Antibody Fv variants against a Phenylobacterium DUF3606 protein

The target was a DUF3606 domain-containing protein from an unclassified Phenylobacterium.

Target sequence: MRPDEPKSFDPHEPIDLRNPAKVREMTEKLDCSEDDLVEAVERVGPQPVAVAIFLGRSNALEIGA

Starting Fv, with heavy (HC) and light (LC) chains each numbered sequentially: VH: QITLKESGPTLVKPTQTLTLTCTFSGFSSTDEDVVFSWIRQPPGKALEWLALIFFNDVSFNNPSLKSRLTVTKDTSKNQVVLTMTNMDPVDTATYYCARSNGNMGFDYWGQGTLVTVSS VL: DIQMTQSPSSLSTSVGDRVTITCRASQGIGKNLAWYQQKPGKAPKLLIYEASSLQSGVASRFSGSGSGTDFTFTISSLQPEDVATYFCQQTSKPPTTFGQGTKLEIK

Co-folded model of the target and the binder:
């Protein structure tokens, strides 16, 4: 992989709020604040699809084919 | 073809617990973008969303009804179950089971079941 | 909670006419808005999602537009089978909430 290519996003990997790089990735993907992300994870768990639906951002993840 | 159907009692007395079952077919409830919701409509009034359950069995209740509601899913039986405690005449409504796919727009609905709460 | 206000509350018009219904959110919701049709004794039917996307199997005379707080639902040429109540729904922030509805009748 060329070093200047962005890392692929895994929409099935649970959101780890203790990982700053993952938090930044998710807030950028979902166009939300860190506080919004934390609240969503607390309310519906760490699965990216559930968080995206909860935040009204499901199209940002393009889950499945 | 995708179907949903609500079943349960049509008459409940005040203070009783309501249990409604939604039986579905034509899709997998473990698909990651599938969300089931319970929604009610009092006669002649607006729809009120009650609760949802995601593919992974995580659920979220409308805060206005919070501790009264429990939603569970039994994938082996193709069922979603709503339990609502301490029923009151103001809870009289048609109760719907609905599905959304990737968002909170409900693309499939059951026919609904009218639940009357009366002495 | 985000309040959804529809206008008008009822509308009577003629077959072939253009119908316009508006929906206002109490705060910005981007394009996270759906429109439903409901006939008496029946469950709602989803017509429009994400403000402007037509649900599969829905006639092309139905359309939606808007973003933020102000949204419009349009029937380009009213048909007899379109007599129903129409609702908007915000899908932006839980709890998801619905407008009170617009009852559409034919003169």
């Amino acid at each position: 992989m060329r070093p200047d290519e962005p890392k692929s996003f895994d929409p099935h990997e649970p959101i780890d709020l203790r990982n700053p790089a993952k938090v930044r990735e998710m807030t950028e993907k979902l166009d939300c604040s860190e506080d919004d992300l934390v609240e969503a994870v607390e309310r519906v768990g760490p699965q990216p699809v559930a968080v995206a639906i909860f935040l009204g951002r499901s199209n940002a993840l393009e889950i499945g084919a | 073809q995708i179907t949903l159907k609500e079943s349960g009692p049509t008459l409940v007395k005040p203070t009783q617990t309501l249990t409604l079952t939604c039986t579905f077919s034509g899709f997998s409830s473990t698909d990651e973008d599938v969300v089931f919701s319970w929604i009610r409509q009092p006669p002649g009034k607006a729809l009120e969303w009650l609760a949802l359950i995601f593919f992974n069995d995580v659920s979220f209740n409308n805060p206005s009804l919070k501790s009264r509601l429990t939603v569970t899913k039994d994938t082996s039986k193709n069922q979603v179950v709503l339990t609502m405690t301490n029923m009151d005449p103001v809870d009289t409504a048609t109760y719907y089971c609905a599905r959304s796919n990737g968002n909170m727009g409900f693309d499939y609905w059951g026919q609904g079941t009218l639940v009357t709460v009366s002495s | 909670d985000i309040q959804m206000t529809q206008s008008p509350s009822s509308l009577s018009t003629s077959v072939g006419d253009r119908v316009t219904i508006t929906c206002r959110a109490s705060q910005g919701i981007g394009k996270n808005l759906a429109w439903y049709q409901q006939k008496p004794g029946k469950a709602p039917k989803l017509l429009i999602y994400e403000a402007s996307s037509l649900q599969s199997g829905v006639a092309s005379r139905f359309s939606g537009s808007g973003s933020g707080t102000d949204f419009t639902f349009t029937i380009s040429s009213l048909q007899p089978e379109d007599v129903a109540t129409y609702f908007c729904q915000q899908t932006s922030k839980p709890p998801t909430t619905f407008g009170q509805g617009t009852k559409l009748e034919i003169k």

All structures were computer models, and effects on binding were predicted from them rather than measured.

The first design combined HC F55L in CDR-H2 with LC E50D in CDR-L2. The phenylalanine had rested against target Q47 and V49, while the glutamate had only grazed target N59. The predicted interaction with the target suffered. The variant could not be placed reliably, so lost aromatic packing was only one possible explanation.

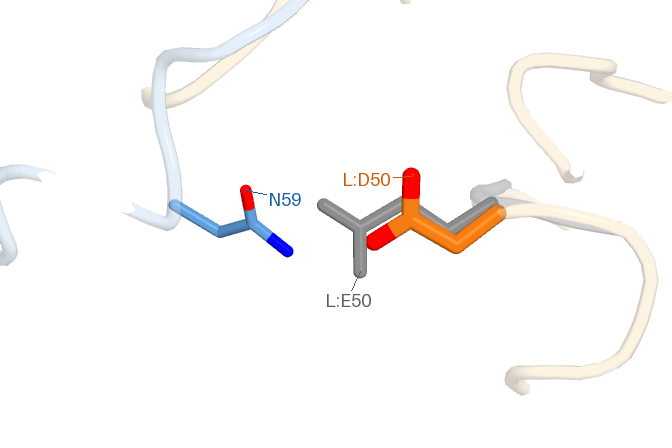
LC E50D near target N59, overlaid on the earlier pose, with the old side chain gray, the new one orange and target residues blue. Only one of the repeated predictions is pictured each time, with dashes for its possible hydrogen bonds; the text counts only contacts that most of the models share.

HC V58T changed a CDR-H2 valine that lay against target V44. With the threonine in the sequence, predicted affinity was about the same, and the starting Fv remained the working design. Threonine also packed against V44, probably because it has nearly the same branched shape as valine.

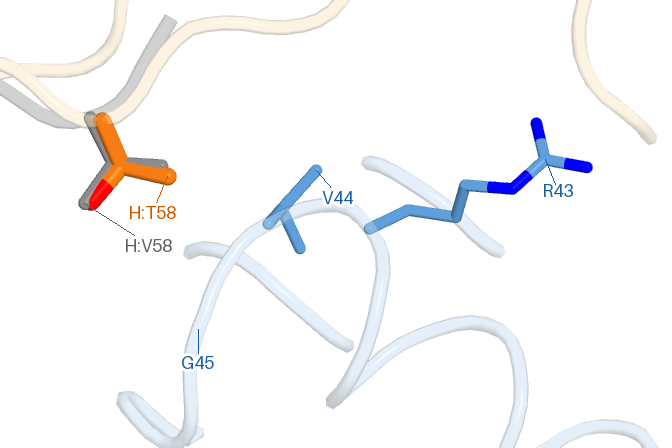
HC V58T beside target R43, V44 and G45.

The next design carried HC E32K, HC F60V and LC N32L. HC E32 in CDR-H1 had hydrogen-bonded to target H12, HC F60 in CDR-H2 had covered target R43 and F54, and LC N32 in CDR-L1 had brushed target G56. The working design was predicted to remain the better binder. No dependable pose emerged, though the charge reversal and the loss of a ring were both plausible costs.

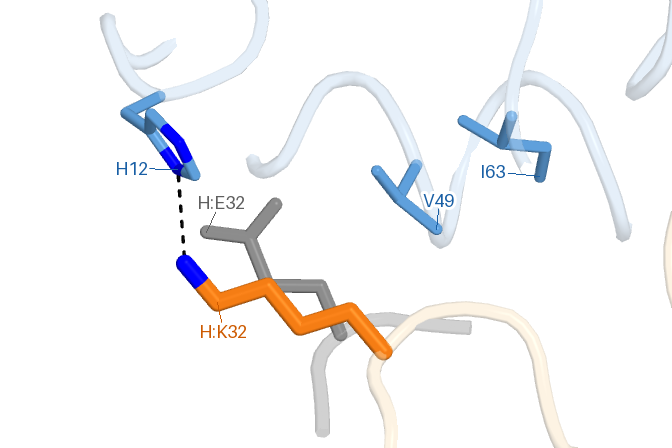
HC E32K with target H12, V49 and I63.

HC E32Y replaced the same partner of target H12, this time alongside LC P94T, at a CDR-L3 proline that sat against target F54. The computed affinity trailed that of the working design. The new contacts were uncertain, and the cost could not be assigned to either change.

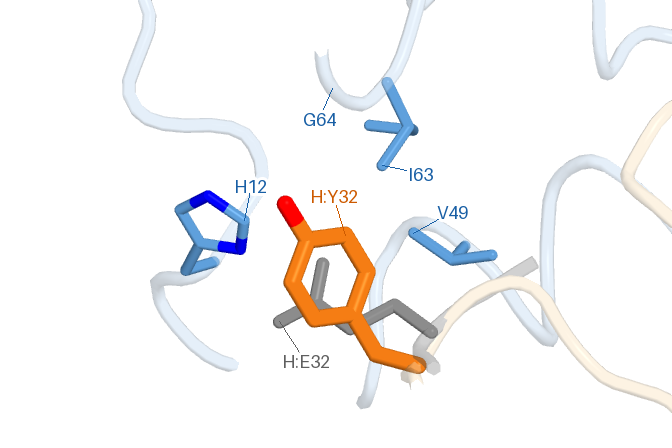
HC E32Y overlaid on the earlier pose, with target H12, V49, I63 and G64.

HC G102Y put a large ring on a CDR-H3 glycine whose backbone had hydrogen-bonded to target S58. The modelled interaction weakened. There was no trustworthy pose to show why, but the loop may have needed glycine's small size or its freedom to adopt unusual backbone angles.

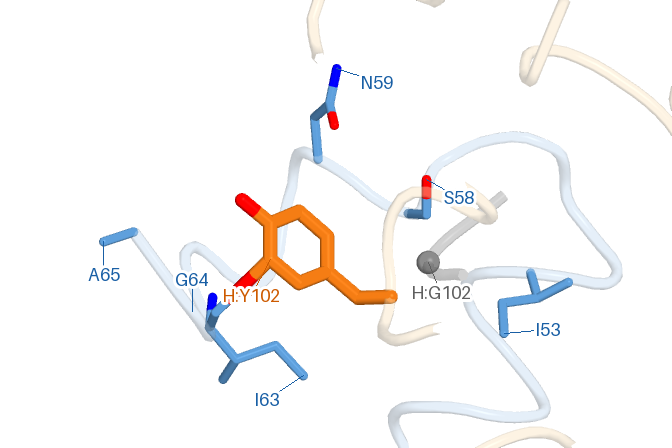
HC G102Y among target I53, S58, N59 and I63.

HC F55L was then tried alone, removing the ring that met target Q47 and V49. With leucine there, expected affinity was lower, so this change was unfavorable even without LC E50D. Its geometry was unresolved, but leucine may have covered this surface less well than a broad, flat ring.

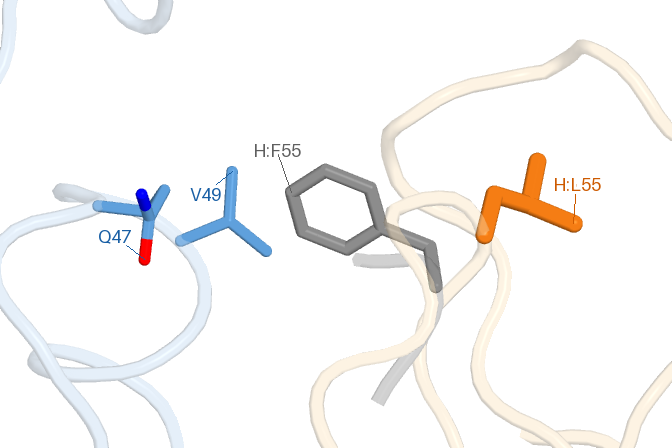
HC F55L beside target Q47 and V49.

LC P94V exchanged the proline against target F54 for another small nonpolar residue. The variant was predicted to roughly match the working design as a binder, and proline stayed. The valine's contacts could not be established, though the tie suggested that proline's ring was not essential.

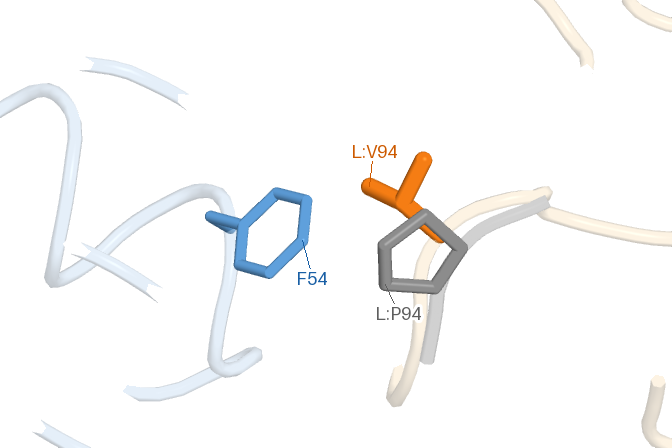
LC P94V overlaid on the earlier pose, next to target F54.

HC D33E and HC N103L came together. The CDR-H1 aspartate had lightly touched target V49 and I53, and the CDR-H3 asparagine had just reached target I53 and S58. The pair's predicted affinity fell short of the working design's. With faint contacts before and no settled pose after, the structures did not explain the loss.

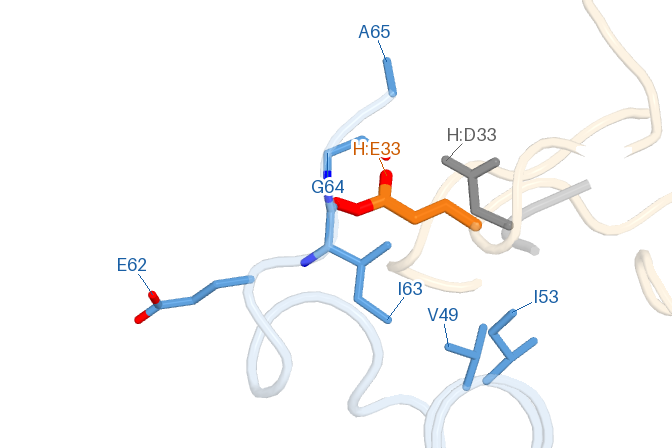
HC D33E with target V49, I53, E62 and I63.

HC N56R placed a long, positive side chain at a CDR-H2 position that had skimmed target Q47. The computed interaction with the target was poorer. The arginine could not be located with confidence, and either its bulk or its charge may have been unwelcome.

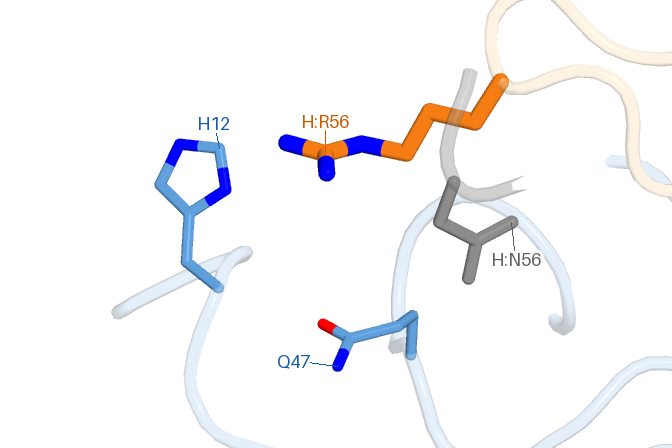
HC N56R near target H12 and Q47.

HC N56A shortened that same asparagine near target Q47 to a methyl group. Once alanine was in the sequence, predicted affinity was higher, and this became the working design. Alanine made no lasting contact, but the pose shifted. HC F55 gained packing against target A50 and I53, and the backbone of LC S92 hydrogen-bonded to target R57. Packing was lost between HC E32 and target H12, HC F54 and target V44, and HC M104 and target I53. The benefit therefore seemed indirect: a small residue may have let the Fv settle in a way that asparagine and arginine did not.

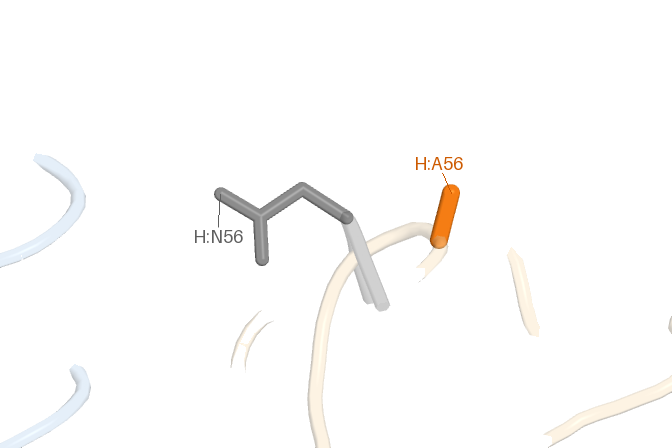
HC N56A with the old binder overlaid on the new pose and no target residue close enough to draw.

HC F60S and HC G102F altered the ring lying on target R43 and F54 and the glycine bonded to target S58. The working design was predicted to be the better binder by a wide margin. No reliable pose was found, but the variant probably both gave up hydrophobic packing and disturbed CDR-H3.

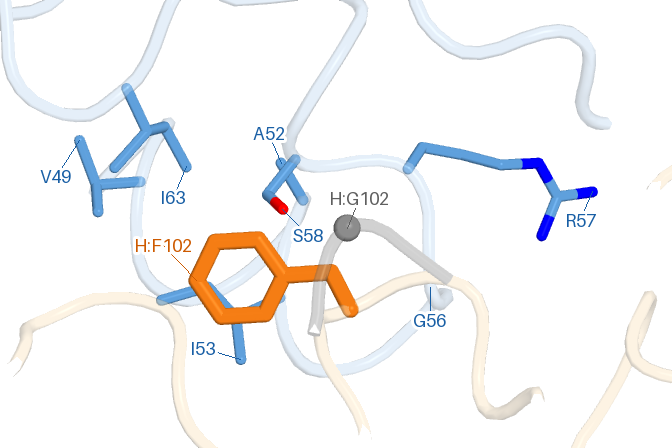
HC G102F overlaid on the earlier pose, with target V49, I53, R57 and S58.

HC D33L was paired with HC G102Y. The aspartate now lay at the edge of target I53 and S58, and the glycine backbone still bonded to S58. The expected affinity lagged far behind that of the working design. The arrangement was uncertain. HC G102Y was a likely contributor, given its earlier result alone, so little could be concluded about the leucine.

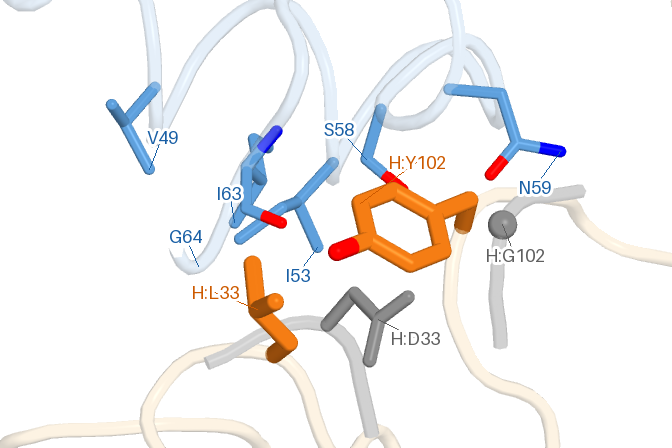
HC G102Y and HC D33L overlaid on the earlier pose, with target V49, I53, S58 and I63.

LC N32S and LC P95I changed an asparagine in slight contact with target D31 and R57 and a CDR-L3 proline with no consistent target contact. The predicted interaction suffered badly. Those sparse contacts did not explain the drop, and the variant had no clear pose. The proline may have held its loop in shape, although it was never changed alone.

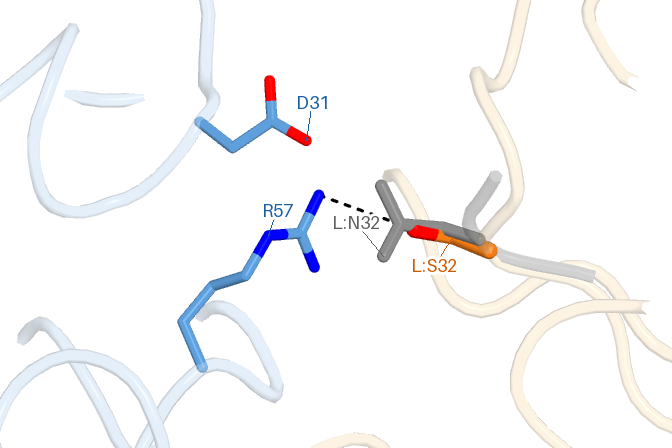
LC N32S near target D31 and R57.

Another design brought together HC D33F, HC N101Y and LC G30R. The aspartate had grazed target I53 and S58, while neither the CDR-H3 asparagine nor the CDR-L1 glycine had steadily touched the target. With these changes in place, predicted affinity was far higher, and all three entered the working design.

In a shifted pose, HC F33 packed against target V49, S58, L61, E62 and I63. HC Y101 lay against target I63 and hydrogen-bonded to the backbone of target G64. LC R30 formed a salt bridge with target D31 and leaned on target R57 despite their like charges. HC E32 engaged target H12 and V49, and HC F54 regained target V44, while HC F55 lost its packing on target V49, A50 and I53. Burying nonpolar surface under the new rings and pairing charges probably both helped, but no single change could be credited.

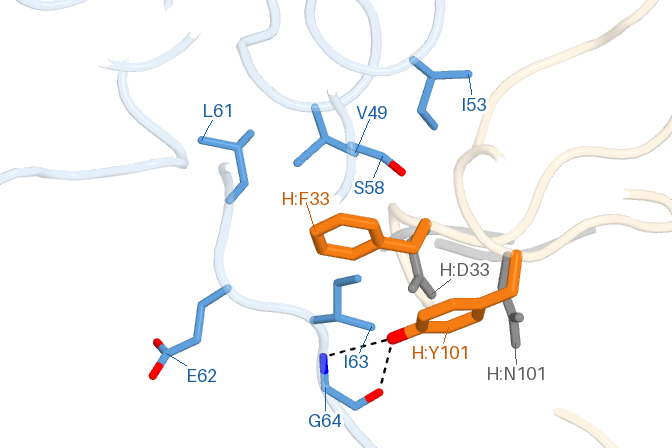
HC D33F and HC N101Y with target V49, S58, L61, E62, I63 and G64, the old binder overlaid on the new pose.

HC F60L, LC S92E and LC P94R followed. HC F60 had covered target R43 and F54, LC S92 had shared a backbone-to-backbone hydrogen bond with target G56, and LC P94 had met target F54. The working design was expected to stay the stronger binder. The leucine touched target V44 and F54 but no longer R43. LC E92 formed a salt bridge with target R57, and LC R94 packed against target F54 and bonded to the backbone of I53 and F54. LC R30, however, traded its salt bridge with target D31 for a hydrogen bond to the G56 backbone. The new polar contacts apparently did not repay what was displaced, perhaps because charged groups are costly to take out of water.

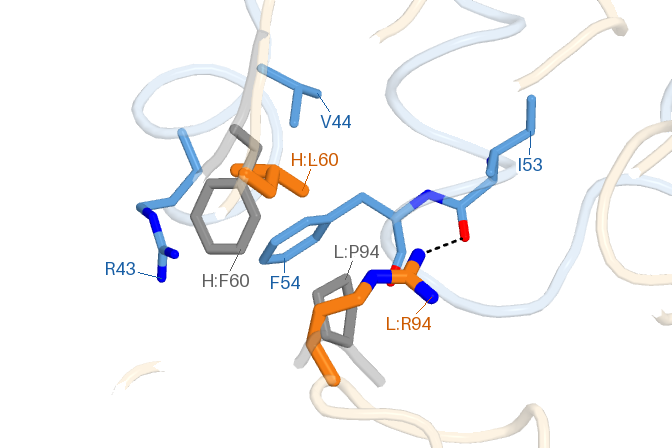
HC F60L and LC P94R with target R43, V44, I53 and F54.

HC F60L was also combined with HC G102F and HC N103G. Besides the ring on target R43 and F54, this replaced a glycine now only brushing target I53 and S58, and an asparagine that hydrogen-bonded to the backbone of target I53, R57 and S58 and rested on G56. The computed affinity fell far below that of the working design. The leucine kept only target F54. HC F102 packed against target V49, S58, L61 and I63, but HC F33 lost S58 and L61, and HC G103 scarcely reached target I53. The new ring seemed to compete for surface already covered, while the asparagine's hydrogen bonds went unreplaced.

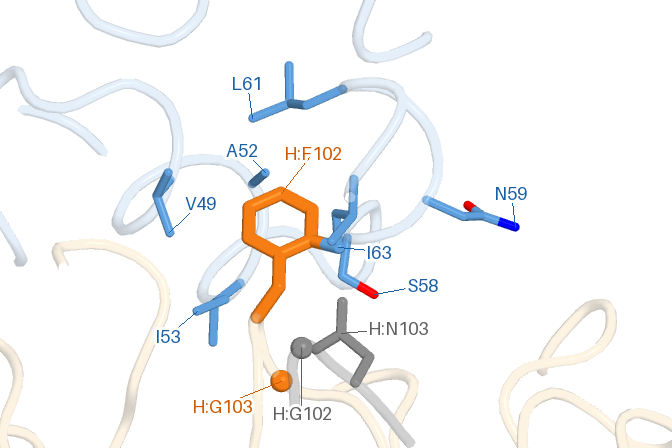
HC G102F and HC N103G with target V49, I53, S58, L61 and I63.

HC M104R in CDR-H3 and LC K93G in CDR-L3 changed residues in marginal contact with target I63 and F54, respectively. The predicted interaction benefited, and both were carried into the working design. HC R104 formed a salt bridge with target E62, while LC G93 only skimmed target I53 and F54. HC Y101 also gained packing against target E62, as did LC N32 against target G56. The salt bridge was the most visible explanation, especially with the acidic LC E50 near E62, but the glycine's share was not separated.

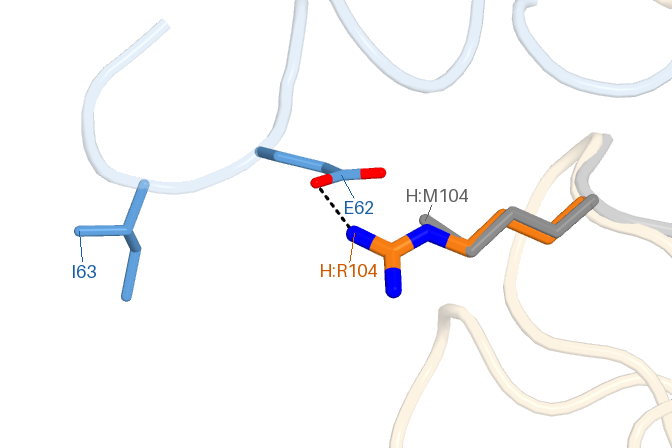
HC M104R beside target E62 and I63.

HC F33H, HC N103Y and HC R104H replaced the ring on target V49, S58, L61 and E62, the asparagine bonded to the target backbone, and the arginine paired with E62. With these in the sequence, expected affinity was far lower. HC H33 hardly reached target V49, HC Y103 merely packed against target I53, and HC H104 grazed target S58 and N59. HC Y101 also lost E62. HC G102 regained its backbone bond to S58 and LC E50 was no longer close to E62, but this apparently could not offset the lost packing, hydrogen bonds and salt bridge.

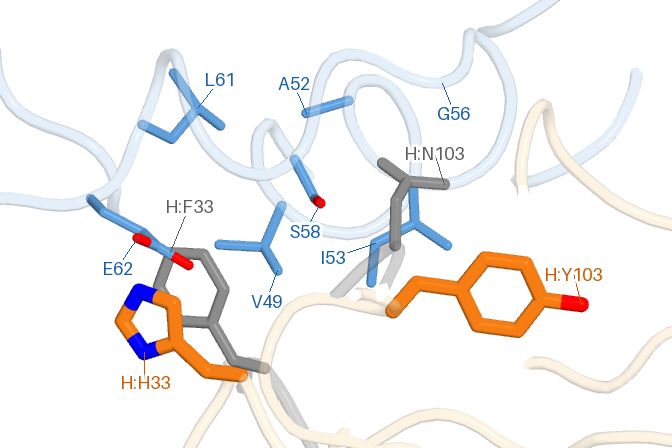
HC N103Y and HC F33H with target V49, I53, G56, S58, L61 and E62.

The best design overall carried HC D33F, N56A, N101Y and M104R with LC G30R and K93G. It was predicted to bind far better than the starting Fv, and its interface was modelled with confidence.

Its sequence: VH: QITLKESGPTLVKPTQTLTLTCTFSGFSSTDEFVVFSWIRQPPGKALEWLALIFFADVSFNNPSLKSRLTVTKDTSKNQVVLTMTNMDPVDTATYYCARSYGNRGFDYWGQGTLVTVSS VL: DIQMTQSPSSLSTSVGDRVTITCRASQGIRKNLAWYQQKPGKAPKLLIYEASSLQSGVASRFSGSGSGTDFTFTISSLQPEDVATYFCQQTSGPPTTFGQGTKLEIK

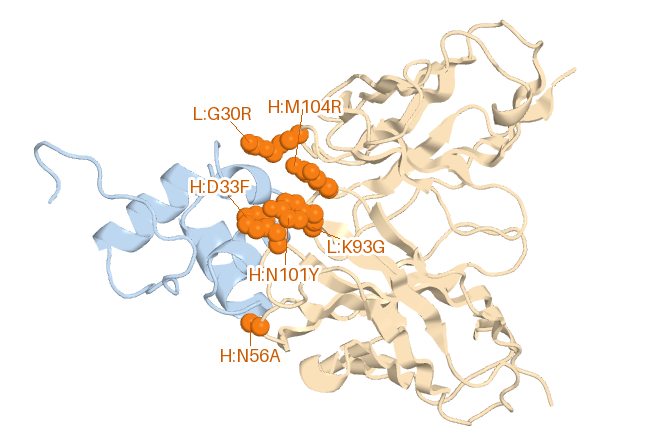
The whole final complex, with the target pale blue, the binder pale orange and side chains that differ from the start as orange spheres.

Taken together, the predictions favored aromatic packing on the target's helical surface. Phenylalanine suited HC 33 over target V49, S58, L61 and E62, HC 54 over V44, A50 and I53, and HC 60 over R43 and F54, with HC Y101 against target E62. Compact residues sufficed nearby: valine or threonine at HC 58, and proline or valine at LC 94. Alanine was preferred at HC 56, the only gain traced to a single change.

Around that packing, the favored polar contacts were HC N103 on the target backbone at I53, R57 and S58, HC E32 on target H12, and LC N32 and S92 on the backbone of target G56. Arginines at HC 104 and LC 30 complemented target E62 and D31. The predictions argued against a large ring at HC 102, arginine at HC 56 and, at least in the starting pose, leucine at HC 55. On the weaker evidence of combined changes, they also discouraged shrinking HC F60, replacing HC E32, HC N103, LC N32 or LC P95, and adding charges to CDR-L3 at the expense of an existing salt bridge.